# Antibody substitutions against a Chitinophaga heavy-metal-associated domain-containing protein

Target (residues unprefixed): MKNQIFNVPTMKSAHCQATVTKAIEAVEGAGIQHIGPGTVTVTLASDDLQETVFTAIEKAGYRVHLNEQ

Starting antibody Fv (heavy chain H:, light chain L:, each numbered sequentially): VH: QVQLQQSGAELARPGASVKLSCKASGYTFTDYFINWVKQRTGQGLEWIGEIYPKDGDAYYNEKFKGKATLTADKSSSTAYMQLSSLTSEDSAVYFCTREEFSERRPEYGLDYWGQGTLVTVSA VL: QAVVTQESALTTSPGETVTLTCRSSTGAEDIEFLGNWVQEKPDHLFTGLIGGGFRRRPGVPARFSGSLIGDKAALTITGAQTEDEAIYFCALRHLGVLVFGGGTKLTVL

All structures and binding outcomes here are computed, not measured.

## Variant 1

Q: In CDR-L3, L:L95 packs against target E51 and F54. Is L to R at position L:95 predicted to improve or worsen binding?

A: Worsen it. No reliable pose emerges. Leucine probably suits the nonpolar ring of F54 better than a long, charged side chain does.

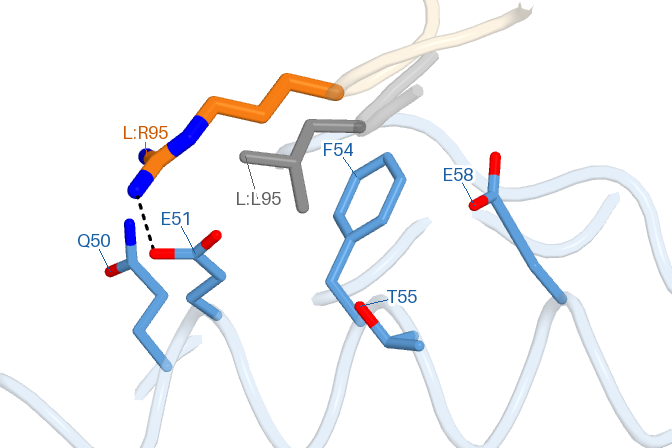
L to R at position L:95 near target E51, F54 and E58, with the old side chain gray, the new one orange and target residues blue. Here and below, any dashes link polar atoms that lie close in one sampled model; the text goes by what most predictions agree on, which may be fewer bonds.

## Variant 2

Q: In CDR-H2, H:D55 grazes target P9 and K12. Does D to Y at position H:55 give a stronger predicted binder?

A: No, a weaker one, with an uncertain pose. A bulky neutral ring may suit the neighborhood of a lysine less well than an acid does.

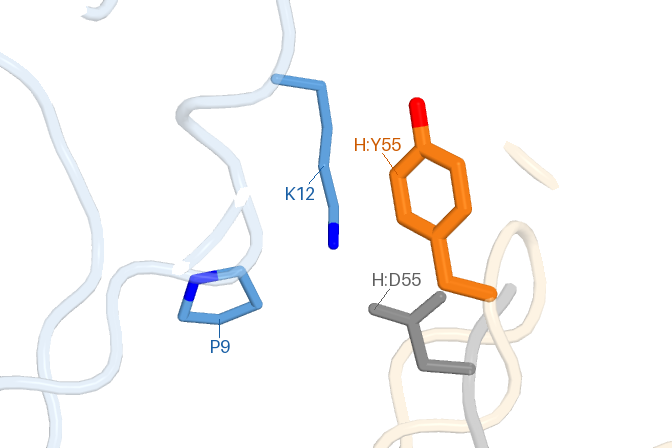
D to Y at position H:55, with target P9 and K12.

## Variant 3

Q: H:Y59 packs against target H65, H:E107 has no stable contact, L:R93 lies against R63 despite their like charges, and the L:G96 backbone hydrogen-bonds to E58. Are Y to W at position H:59, E to D at H:107, R to K at L:93 and G to N at L:96 together predicted to strengthen or weaken binding?

A: Weaken it. Without a dependable pose, the loss cannot be traced to any one substitution.

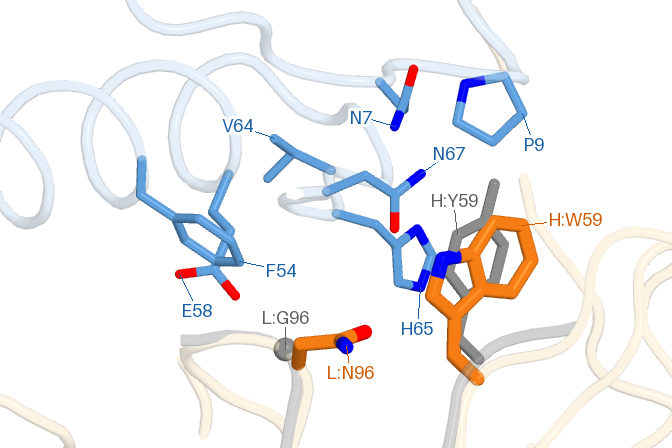
G to N at position L:96 and Y to W at H:59, with target P9, F54, E58 and H65.

## Variant 4

Q: In CDR-H3, H:E99 forms a salt bridge with target R63, and H:F101 packs against T10, G61, Y62 and R63. L:L34 contacts E58, and L:L95 contacts E51 and F54. Which way does predicted affinity shift with E to T at position H:99, F to Y at H:101, L to F at L:34 and L to K at L:95?

A: Downward, and the pose is unresolved. Removing an acid beside R63 and placing a charge beside F54 are both plausible causes.

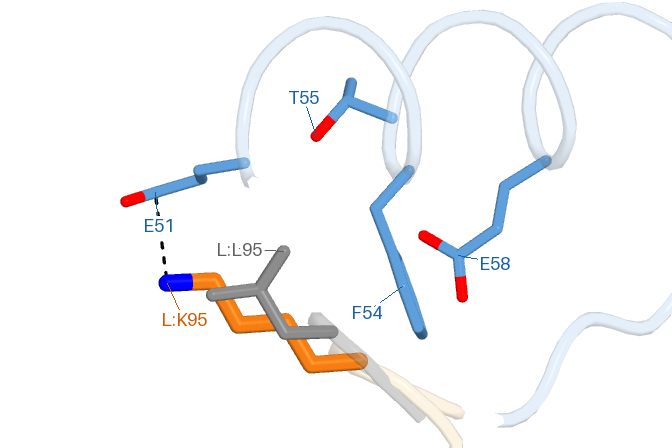
L to K at position L:95, with target E51, F54 and E58.

## Variant 5

Q: In CDR-L1, L:F33 makes no lasting target contact. Does F to R at position L:33 sacrifice predicted binding strength?

A: No, strength improves, and this becomes the baseline. L:R33 forms a salt bridge with E58 and packs against K59 on the target helix. Its reach and charge probably turn an idle position into an anchor. Elsewhere, H:F33 gains P9 and H:Y59 gains N7 and P9, while H:E50 stops packing against R63.

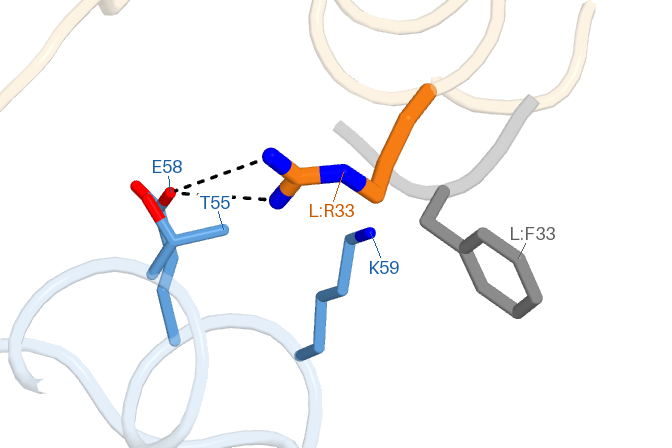
F to R at position L:33, with target T55, E58 and K59.

## Variant 6

Q: In this baseline, H:E50 forms a salt bridge with target R63 and a hydrogen bond to H65, H:D55 pairs with K12, and L:G96 brushes F54, V64 and H65. Do E to W at position H:50, D to G at H:55 and G to N at L:96 improve or worsen predicted binding?

A: They worsen it. H:W50 merely packs against R63 and H65, H:G55 loses K12, and H:Y59 leaves N7 and P9. L:N96 gains packing on F54 and hydrogen bonds with E58 and V64, but the lost salt bridges probably matter more.

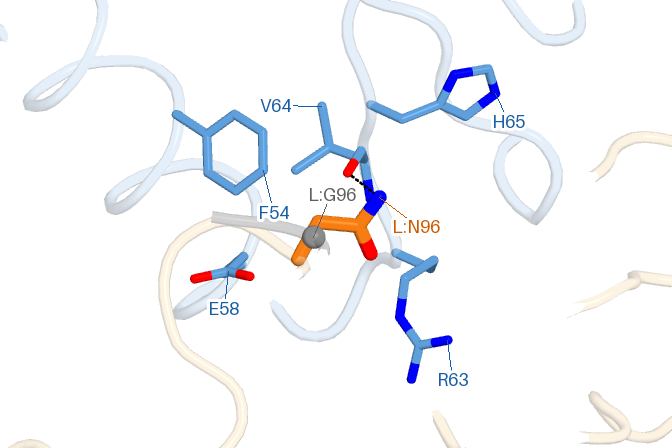
G to N at position L:96, with target F54, E58 and V64.

## Variant 7

Q: L:E29 forms a salt bridge with target K59, L:L34 grazes E58, and L:L95 rests on E51 and F54. Do E to V at position L:29, L to F at L:34 and L to R at L:95 make a stronger predicted binder?

A: No, a weaker one. L:R95 forms salt bridges with E51 and E58 and keeps F54, but L:V29 and L:F34 make no stable contact. The pose shifts, adding heavy-chain contacts with K12 while H:F33 loses R63, H:E50 its hydrogen bond to H65, and H:Y52 its contact with P9. The new charge pairs may come at the expense of the central fit.

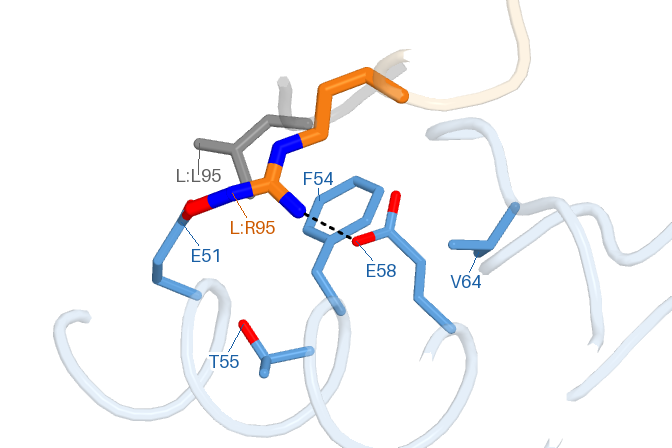
L to R at position L:95, with target E51, F54 and E58.

## Variant 8

Q: H:Y52 packs against target P9 and T10, L:R33 engages E58 and K59, L:L34 grazes E58, and L:L95 contacts E51 and F54. Are Y to H at position H:52, R to K at L:33, L to P at L:34 and L to I at L:95 predicted to strengthen or weaken binding?

A: Weaken it greatly. H:H52 loses T10, and L:K33 keeps its salt bridge but loses K59. L:P34 and L:I95 retain the old contacts, and CDR-L3 gains backbone hydrogen bonds to E58. However, H:F33 and H:Y59 lose P9, and H:Y59 also loses N7. Thinner packing around P9 may contribute.

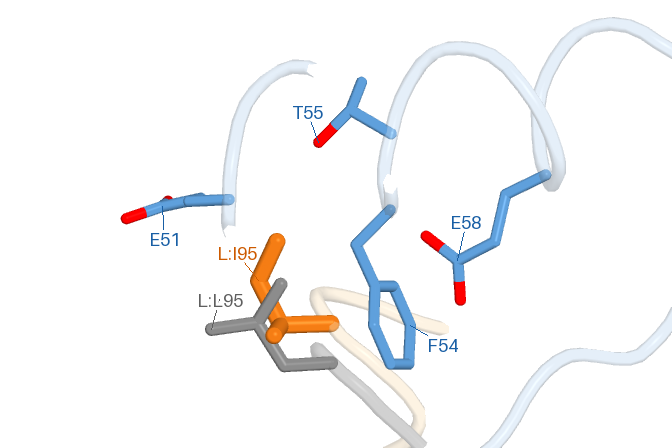
L to I at position L:95, with target E51, F54 and E58.

## Variant 9

Q: H:E50 holds target R63 and H65, H:Y59 covers N7, P9 and H65, L:R33 engages E58 and K59, and L:L34 grazes E58. Which way does predicted affinity move with E to Y at position H:50, Y to L at H:59, R to H at L:33 and L to H at L:34?

A: Sharply downward, with no trustworthy pose. Tyrosine and mostly neutral histidine probably cannot replace the salt bridges to R63 and E58.

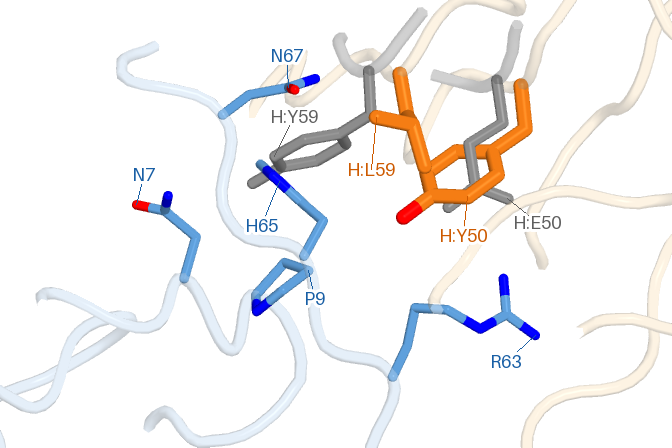
Y to L at position H:59 and E to Y at H:50, with target N7, P9, R63 and H65.

## Variant 10

Q: H:Y59 covers target N7, P9 and H65, H:P106 brushes G61, L:L34 brushes E58, and L:L95 contacts E51 and F54. Do Y to L at position H:59, P to T at H:106, L to K at L:34 and L to I at L:95 cost predicted binding strength?

A: Yes. H:L59 reaches only H65, H:T106 loses G61, and L:I95 packs as leucine did. New bonds from L:K34 to E58 and H:D57 to H65 apparently do not compensate, perhaps because H:59 needs a broad ring.

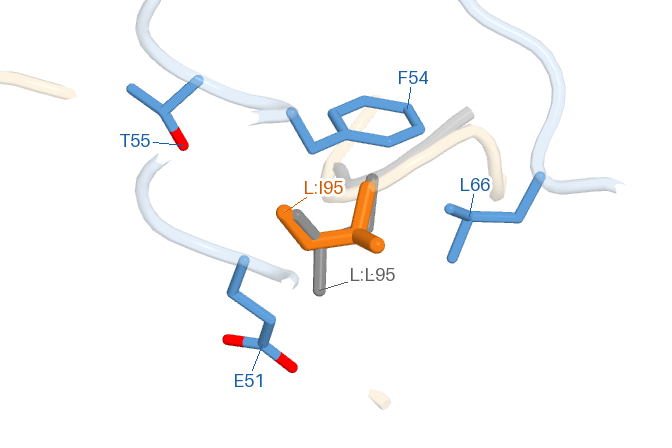
L to I at position L:95, with target E51 and F54.

## Variant 11

Q: H:D57 has no stable contact, H:Y59 covers target N7, P9 and H65, and H:E103 grazes T10 and K12. Do D to S at position H:57, Y to F at H:59 and E to G at H:103 improve or worsen predicted binding?

A: They improve it, and all carry forward. H:F59 keeps the tyrosine's contacts and adds Q69, H:S57 brushes P9 and Q69, and H:G103 brushes G61. Keeping the ring while shedding underused acids may help, though no substitution is isolated.

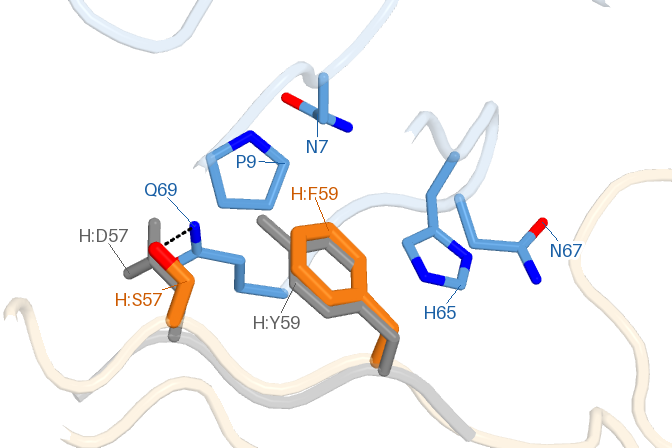
Y to F at position H:59 and D to S at H:57, with target N7, P9, H65 and Q69.

## Variant 12

Q: H:K54, H:E100, H:R104 and L:E29 all lack stable target contacts in this baseline. Do K to E at position H:54, E to Y at H:100, R to G at H:104 and E to A at L:29 give a stronger predicted binder?

A: Yes, and this becomes the baseline. H:E54 forms a salt bridge with K12, H:G104 skims E58, K59 and G61, and H:F101 gains E58. H:Y100 and L:A29 remain uninvolved. Charge matching at K12 and a closer CDR-H3 fit are both possible explanations.

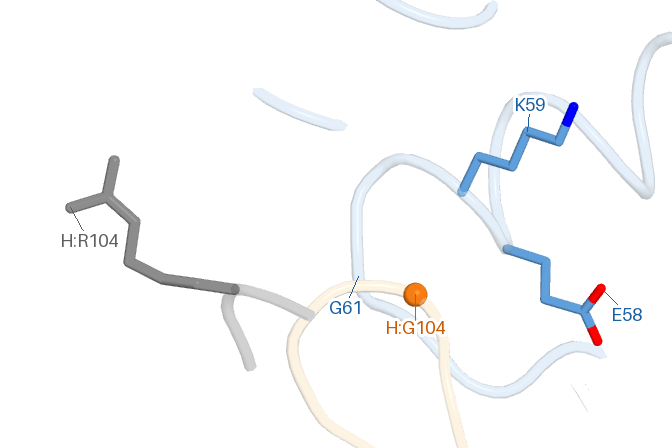
R to G at position H:104, with the old binder laid onto the new pose near target E58, K59 and G61.

## Variant 13

Q: H:G103 lightly touches target G61. Is G to R at position H:103 predicted to strengthen or weaken binding?

A: Weaken it. H:R103 packs against Y62, so its contacts do not explain the loss. The loop may need glycine's flexibility.

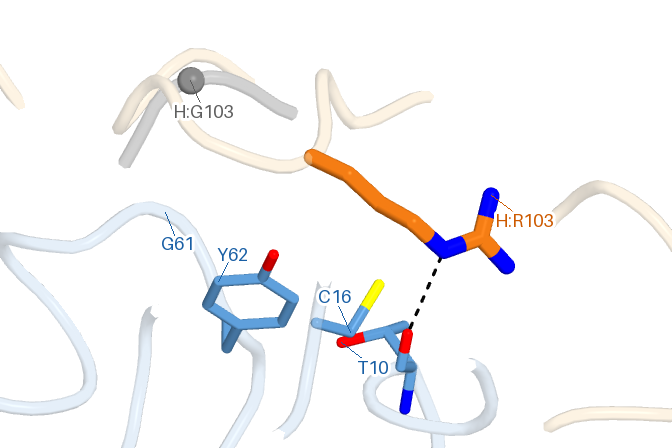
G to R at position H:103, with the old binder laid onto the new pose near target G61 and Y62.

## Variant 14

Q: H:G104 skims target E58, K59 and G61. Which way does G to K at position H:104 shift predicted affinity?

A: Downward. H:K104 makes no stable contact, like the earlier arginine, and H:E50 stops packing against H65. A long, positive side chain may keep this loop away from K59.

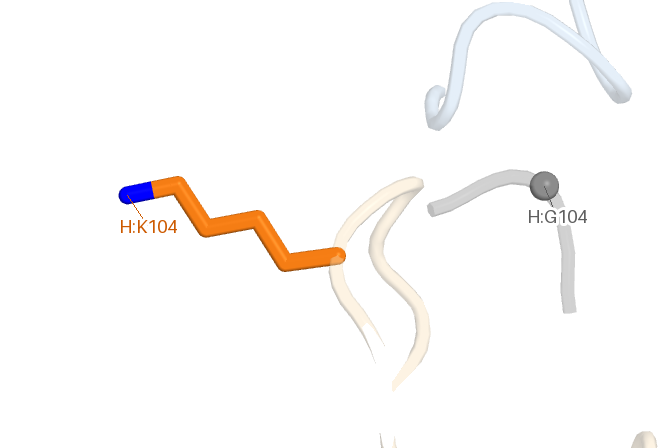
G to K at position H:104, with the old binder laid onto the new pose and no target residue close enough to draw.

## Variant 15

Q: H:Y52 packs against target P9 and T10, L:R93 against R63, and L:L95 against E51 and F54, while L:G96 brushes F54, V64 and H65. Do Y to L at position H:52, R to E at L:93, L to S at L:95 and G to D at L:96 sacrifice predicted binding strength?

A: Yes, heavily, and no convincing pose remains. Lost packing at P9 and F54 may outweigh any benefit from removing the like charge beside R63.

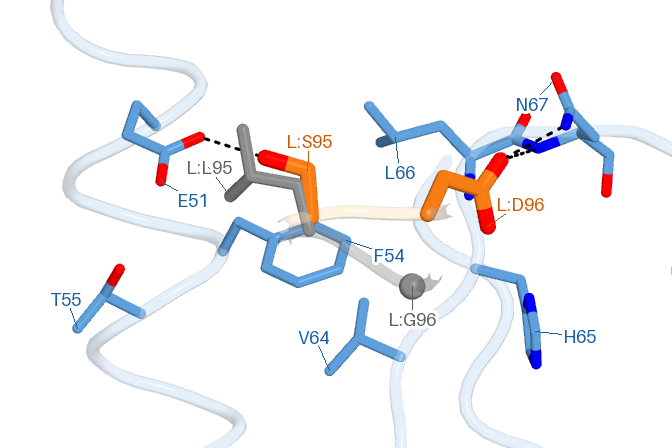
G to D at position L:96 and L to S at L:95, with target E51, F54, V64 and H65.

## What the predictions favor

The best design is variant 12, which includes the substitutions of variants 5 and 11. It has a confidently modelled interface and is predicted to bind far better than the start.

Final sequence: VH: QVQLQQSGAELARPGASVKLSCKASGYTFTDYFINWVKQRTGQGLEWIGEIYPEDGSAFYNEKFKGKATLTADKSSSTAYMQLSSLTSEDSAVYFCTREYFSGGRPEYGLDYWGQGTLVTVSA VL: QAVVTQESALTTSPGETVTLTCRSSTGAADIERLGNWVQEKPDHLFTGLIGGGFRRRPGVPARFSGSLIGDKAALTITGAQTEDEAIYFCALRHLGVLVFGGGTKLTVL

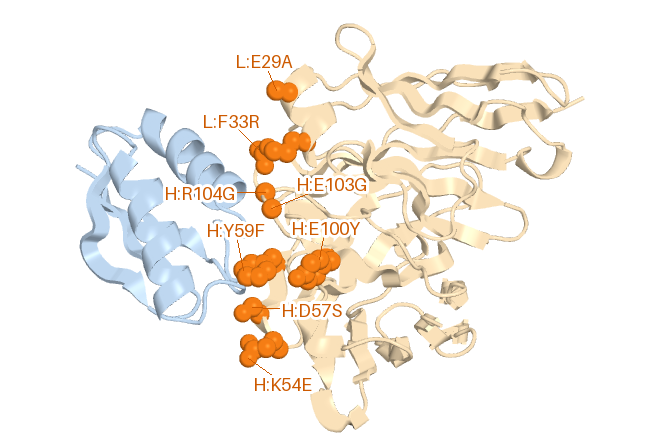
The final complex, with the target pale blue, the binder pale orange and side chains that differ from the start as orange spheres.

The predictions favor opposite charges at the target's charged sites: H:E50 and H:E99 for R63, H:E54 and H:D55 for K12, and L:R33 for E58. Aromatic rings at H:33, H:52, H:59 and H:101 cover the surface around P9, T10, R63 and H65. L:L95 supplies nonpolar packing against F54, and glycine suits H:103 and H:104.

They disfavor tyrosine at H:55, arginine at L:95 and long, positive side chains at H:103 or H:104. Replacing H:E50 or giving up the rings at H:52 and H:59 also looks costly, though that evidence comes only from combined substitutions. A new salt bridge is not expected to help reliably if established packing is lost along the way.